Q: The target is a bacterial acylphosphatase: MVSSTSTQKVQITVFGDVQAVGFRFTAIEVARGLGLTGWVRNNRDGSVQIVAEGQKEPLENLITWAKKGPPLARVDEIKTEWQEATGEFYEFQVSYQ

The starting minibinder is: SERMKQLFKEIKEALRRHVKKALKEKGIKLSEEEIEKIVNLMMTKGPSQVVEELVKQGIVKKEDAEKMLKIFEEVDKEVQKELQ

The two are predicted to dock like this:
Amino acid sequence: MVSSTSTQKVQITVFGDVQAVGFRFTAIEVARGLGLTGWVRNNRDGSVQIVAEGQKEPLENLITWAKKGPPLARVDEIKTEWQEATGEFYEFQVSYQ
Amino acid sequence: SERMKQLFKEIKEALRRHVKKALKEKGIKLSEEEIEKIVNLMMTKGPSQVVEELVKQGIVKKEDAEKMLKIFEEVDKEVQKELQ
């Protein structure tokens, strides 16, 4: 069987009451603790976008976390899109685009 | 959890410091109650949503909304940098 060591990529869009600093900071801590690289940002439409690369199981754990978020957040819905990993990230940080 | 409670206490304290600093630098005077309301909103909402709520409540005039948005966007960035 092919090992699950290959790098994968996911985009998570989080809808709800989610754009406070605490959400983004906690997302960074969770992603870094899972060994993931990528970024998180507030979108103009009120959602939060997370792009992460790493191993499949850590990525699935990040998705599971995003369904609830930290205290004070209200997550109404998430959308996920799995993508081909590019290996372009070396850390996990906030994006201000 | 105890760690999450401590983190959010630190976020709130940082928000309060940066909001007060930014308002003072711009010569904007708000009551302690109004400042605390801003801080509490910023604990749950992004800068745009905070401004919208303050306009609804009459704390910020519509013509000042863009100025306040820029202030809160800067506060948001400064708090993020401080916590990282």

A: Every structure and outcome here is a computer prediction, not a laboratory measurement.

Q: What do the binder edits V79M and Q84W do?

A: Val79 grazes the target's Val21, and Gln84 its Phe25, Ile28 and Val94. The pair is expected to hurt. Met79 packs against target Val21 and Phe25, and Trp84 against Ile28, but binder Leu7 loses target Phe25 and binder Met43 loses target Leu72. The added bulk may displace existing packing.

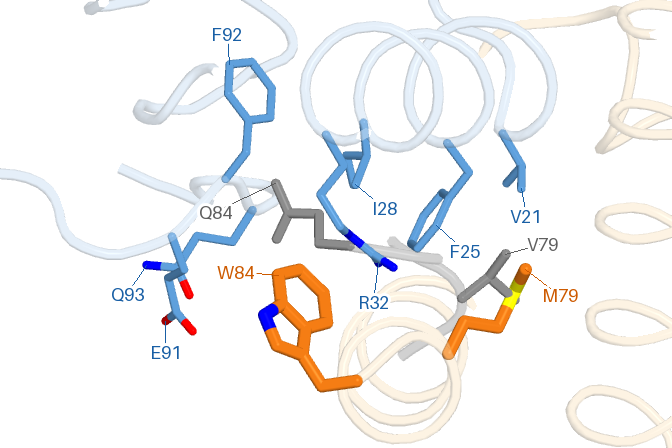
V79M and Q84W near target Val21, Phe25 and Ile28, with old side chains gray, new ones orange and target residues blue. Here and below, any dashes link polar atoms that lie close in one sampled model; only those that persist from model to model count as bonds in the text.

Q: What about F8E, M43A and Q80E?

A: Phe8, in helix 1, rests on target Gly22, Pro70, Pro71 and Leu72; Met43 shares Leu72, and Gln80 meets target Val94. This variant is expected to hurt badly. Glu8 keeps only Leu72, and Ala43 makes faint contact. Glu80 gains a salt bridge to target Arg24, which apparently cannot offset putting charges on nonpolar surfaces and trimming the packing.

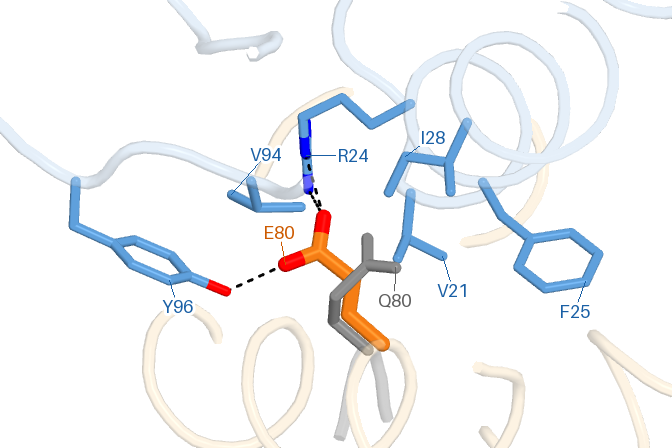
Q80E among target Val21, Arg24, Val94 and Tyr96.

Q: And F8L with G46E?

A: Phe8 covers that proline patch, while the binder's loop residue Gly46 skims target Gln19 and Ala20. These edits are expected to hurt. The binder sits differently, with Leu8 on target Gly22, Thr26 and Pro71, and Glu46 reaching target Arg24, Tyr96 and the Asn42 backbone. A side chain at position 46 may force the rearrangement.

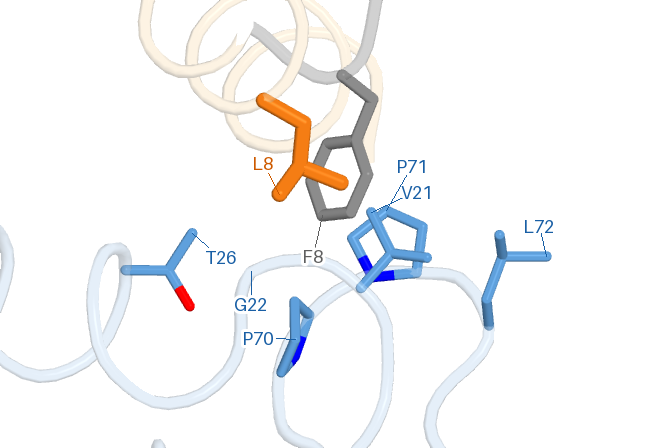
F8L beside target Gly22, Thr26 and Pro71.

Q: How do L7S and Q80I fare?

A: Leu7 lies against target Phe25, and Gln80, in helix 4, against target Val94. They are expected to help, and this variant becomes the incumbent, the design that further edits build on. Ser7 has no lasting contact, while Ile80 spans target Val21 and Val94. A hydrophobic side chain plausibly suits those valines, though neither edit is isolated.

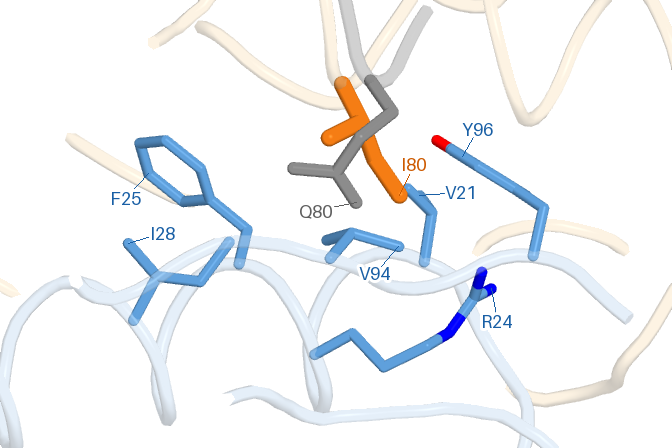
Q80I with target Val21, Phe25 and Val94.

Q: What follows from M43E and S48R?

A: Met43, in helix 2, touches target Leu72; Ser48, in helix 3, has no regular partner. The edits are expected to help, and both are kept. Neither new side chain grips the target, so their contacts leave the gain unexplained. Elsewhere, binder Arg3 regains a salt bridge to target Glu29 that the previous variant lacks.

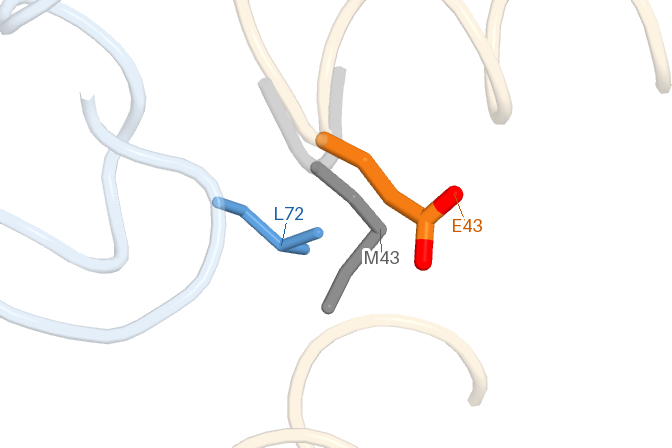
M43E next to target Leu72.

Q: And K45H with L83E?

A: Lys45 brushes target Gln19 and Ala20, and Leu83 leans on target Phe25. The combination is expected to hurt greatly, and the binder can no longer be placed reliably. A carboxylate facing an aromatic ring is a plausible cause, but His45 could contribute.

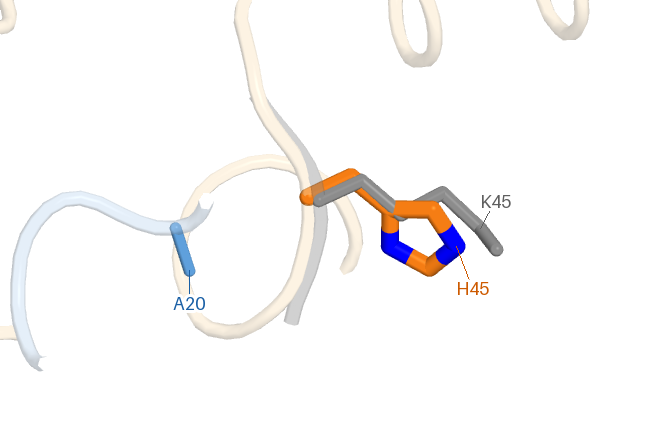
K45H overlaid near target Ala20.

Q: What happens with R3Q and I80E?

A: Arg3 pairs with target Glu29, and Ile80 now contacts target Val21, Arg24 and Val94. Replacing them is expected to hurt. The binder docks differently, with Gln3 unengaged and Glu80 on target Tyr96. Losing the salt bridge, the hydrophobic packing or both probably accounts for it.

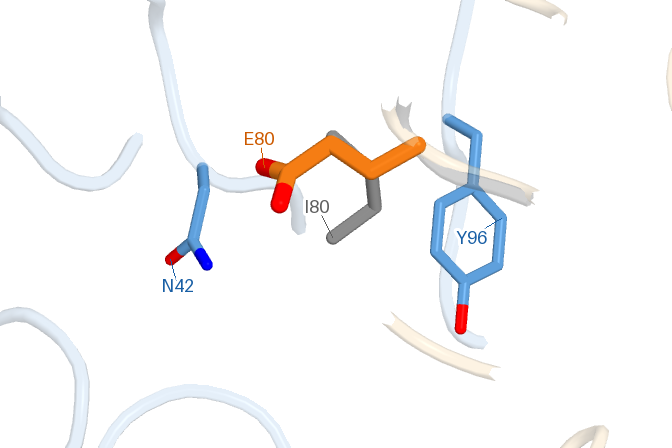
I80E overlaid near target Asn42 and Tyr96.

Q: How about F8V and M42Y?

A: Phe8 occupies the proline patch, and Met42 just reaches target Ala20 and Val21. Together the edits are expected to hurt severely. Val8 only grazes target Thr26. Tyr42 settles on target Val21, which binder Val79 loses, so the new ring may compete with helix 4 while helix 1 gives up packing.

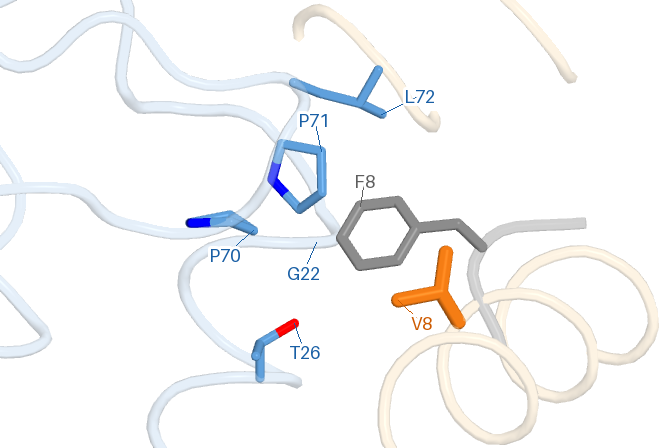
F8V with target Thr26, Pro70, Pro71 and Leu72.

Q: What do G46W and R48Q bring?

A: Gly46 lies lightly against target Gln19 and Ala20, and Arg48 has no stable contact. This variant is expected to hurt a great deal. Trp46 reaches widely, including target Arg24, Asn42 and Tyr96, while Gln48 stays free. The binder shifts and loses some helix 1 contacts, suggesting that the tryptophan fits only at the expense of the existing interface.

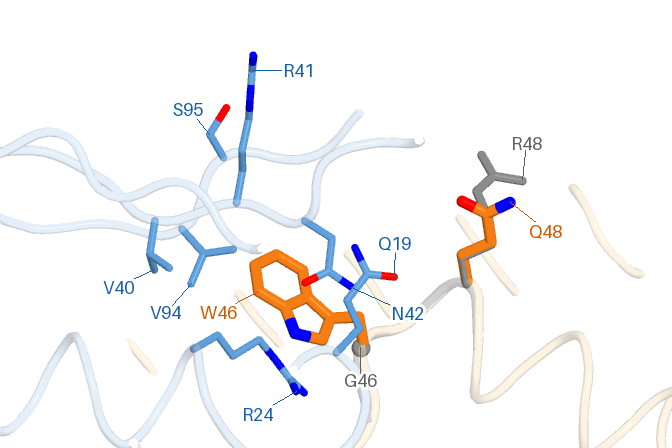
G46W and R48Q overlaid near target Arg24, Asn42 and Val94.

Q: And D76A with K77L?

A: In helix 4, Asp76 forms a salt bridge with target Arg24 and touches Val21, while Lys77 lies on target Tyr96. The pair is expected to hurt sharply, leaving no dependable placement. Removing the arginine's charge partner is a likely reason, although the edits cannot be separated.

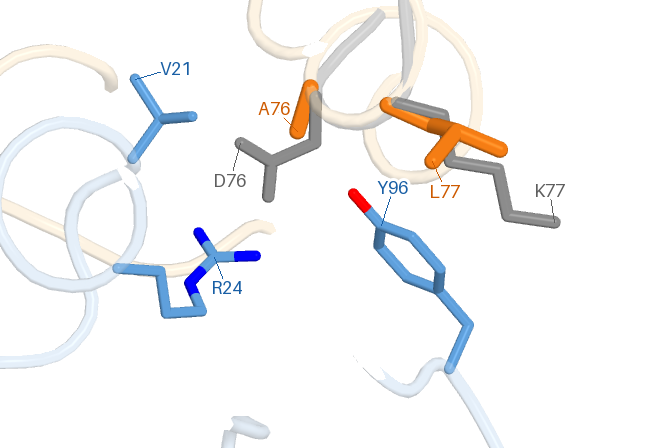
D76A and K77L overlaid near target Val21, Arg24 and Tyr96.

Q: What does I80M do alone?

A: Ile80 sits among target Val21, Arg24 and Val94. The edit is expected to help and joins the incumbent. Met80 keeps those partners and adds target Phe25, and binder Lys45 recovers its original salt bridge to target Asp17. The longer, flexible side chain probably fills this largely hydrophobic site better than branched isoleucine.

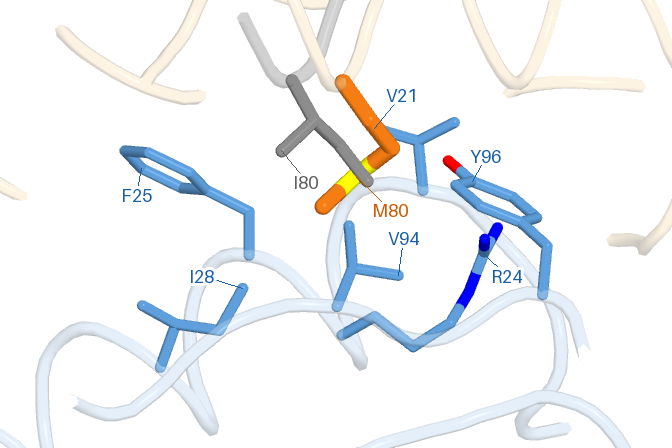
I80M among target Val21, Arg24, Phe25 and Val94.

Q: What about S7L and Q84R?

A: Ser7 now skims target Phe25, and the binder's terminal Gln84 hydrogen-bonds to target Arg32. These edits are expected to hurt badly. The binder's position becomes uncertain, so there are no new contacts to read, but Arg84 may repel the arginine that glutamine bonds to.

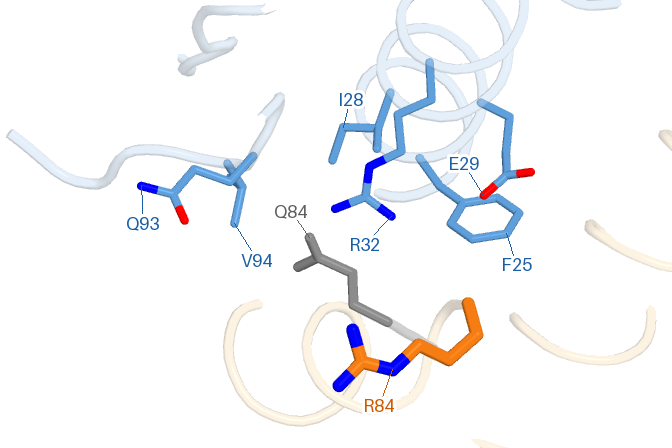
Q84R overlaid near target Phe25, Ile28 and Arg32.

Q: And R3K with G46E?

A: Arg3 makes only light contact with target Glu29 in this incumbent, as Gly46 does with target Gln19 and Ala20. The variant is expected to hurt greatly, and no trustworthy arrangement emerges. Lysine preserves the charge, so suspicion falls again on replacing the glycine, without proof.

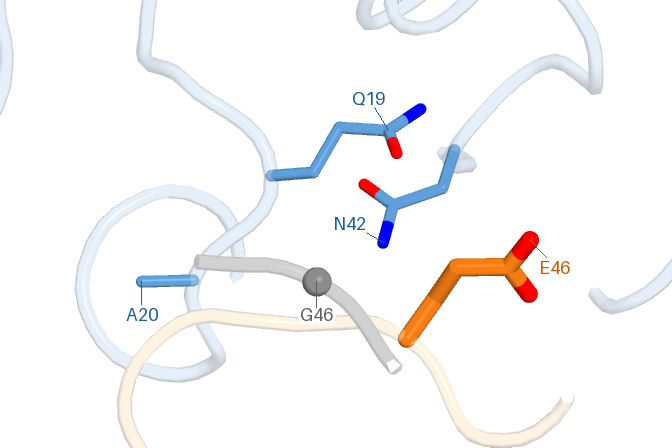
G46E beside target Gln19, Ala20 and Asn42.

Q: How do T44M and M80F compare?

A: Thr44 grazes target Asp17, Ala20 and Leu72, and Met80 fills the site between target Val21 and Val94. The pair is expected to hurt severely. Met44 only brushes Ala20. Phe80 adds target Ile28, yet binder Val79 loses Val21 and the Lys45 salt bridge disappears. A rigid ring may crowd the site, or Met44 may disturb the neighboring binder loop.

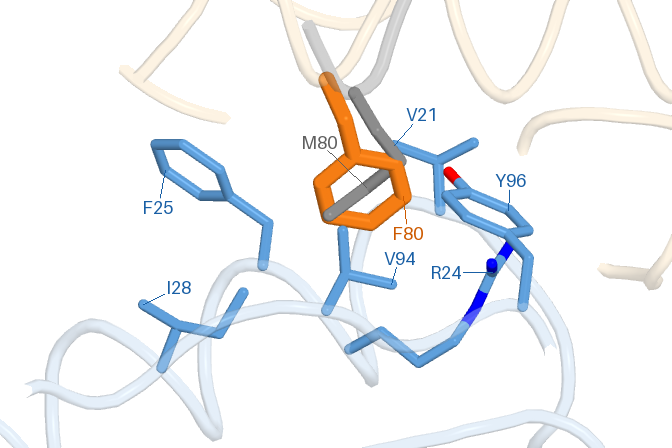
M80F among target Val21, Phe25, Ile28 and Val94.

Q: What of S7L, V19T and E43M?

A: Ser7 lightly touches target Phe25, binder Val19 has no consistent target partner, and Glu43 skims target Ala20 and Leu72. The three are expected to help and are carried forward. Leu7 packs against Phe25 and Met43 against Leu72, while Thr19 remains unengaged. Restored hydrophobic packing may contribute, but earlier variants improve while removing these same residues, so context or Thr19 may matter.

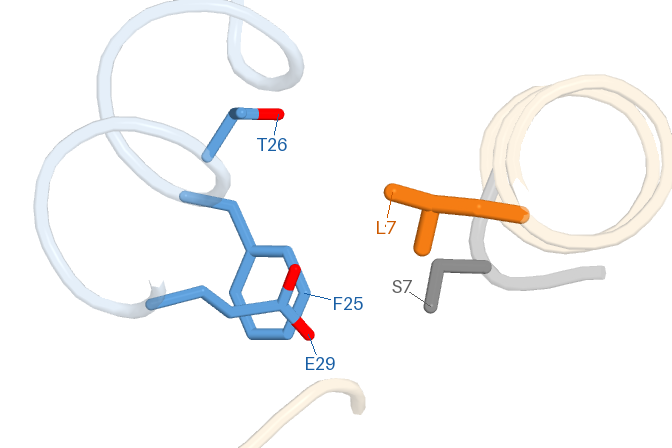
S7L near target Phe25, Thr26 and Glu29.

Q: And F8A with M42F?

A: Phe8 still covers target Gly22, Pro70, Pro71 and Leu72, and Met42 brushes target Ala20 and Val21. The pair is expected to make little difference, so the incumbent stays. Ala8 and Phe42 retain only faint contact, with Leu72 and Ala20 respectively. The contacts do not explain this tolerance, which cautions against blaming earlier setbacks on losing Phe8 alone.

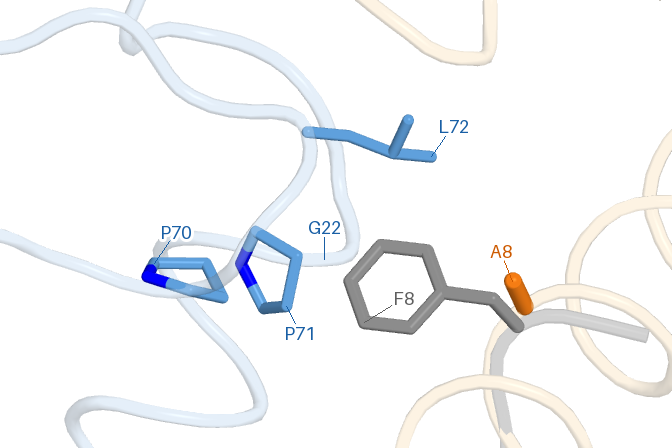
F8A with target Gly22, Pro70, Pro71 and Leu72.

Q: What do F8Y and R48A do?

A: Phe8 has the same partners, and Arg48 sits near the target's similarly charged Arg44. The variant is expected to be about neutral and is not adopted. Tyr8 packs against target Pro71 and Leu72 and hydrogen-bonds to the latter's backbone, while Ala48 makes no lasting contact. The new bond and relieved repulsion may balance the lost packing.

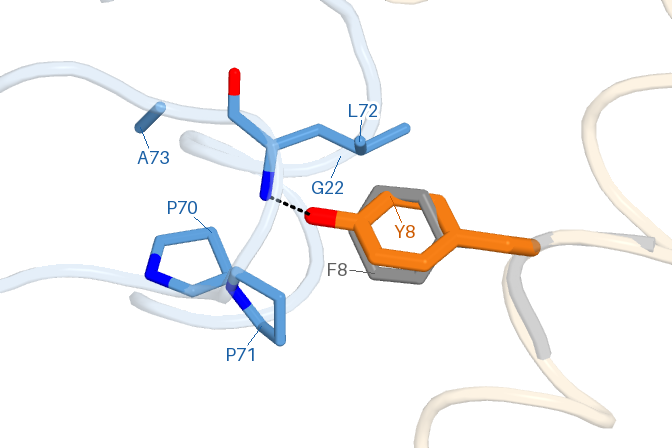
F8Y beside target Pro70, Pro71 and Leu72.

Q: Which design comes out best overall?

A: The incumbent formed by S7L, V19T and E43M, which is predicted to be far better than the start. Positions 7 and 43 have reverted, so its net edits are V19T, S48R and Q80M: SERMKQLFKEIKEALRRHTKKALKEKGIKLSEEEIEKIVNLMMTKGPRQVVEELVKQGIVKKEDAEKMLKIFEEVDKEVMKELQ

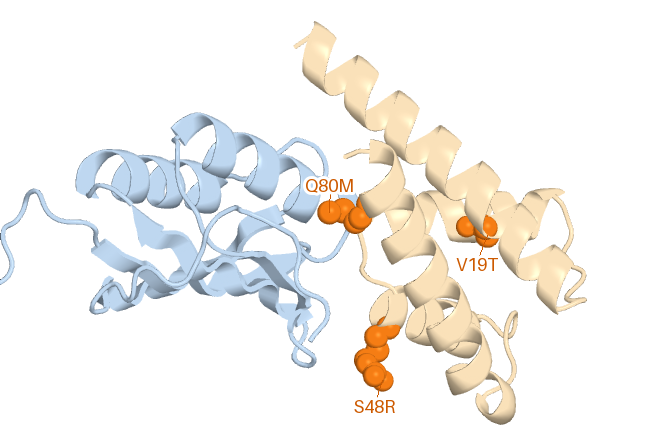
The final complex, with the target pale blue, the binder pale orange and side chains that differ from the start as orange spheres.

Q: What does this target want from a binder?

A: The predictions favor hydrophobic packing on the target's Val21, Phe25 and Val94, supplied by binder Leu7, Val79, Met80 and Leu83. Methionine at position 80 has the clearest support, from the only edit made alone. Binder Phe8 and Met43 cover the patch around target Leu72, although both can be replaced in some combinations.

Around that core, the predictions favor complementary polar partners: binder Asp76 with target Arg24, Arg3 with target Glu29, Lys45 with target Asp17, and Gln84 with target Arg32. Binder Lys77 also rests on target Tyr96.

On evidence from combined edits, they favor keeping glycine at binder position 46 and the Asp76 and Lys77 pair, while avoiding glutamate at 80 or 83, phenylalanine at 80, and arginine or tryptophan at 84. A larger side chain that gains contacts while unsettling the rest of the interface is generally expected to hurt.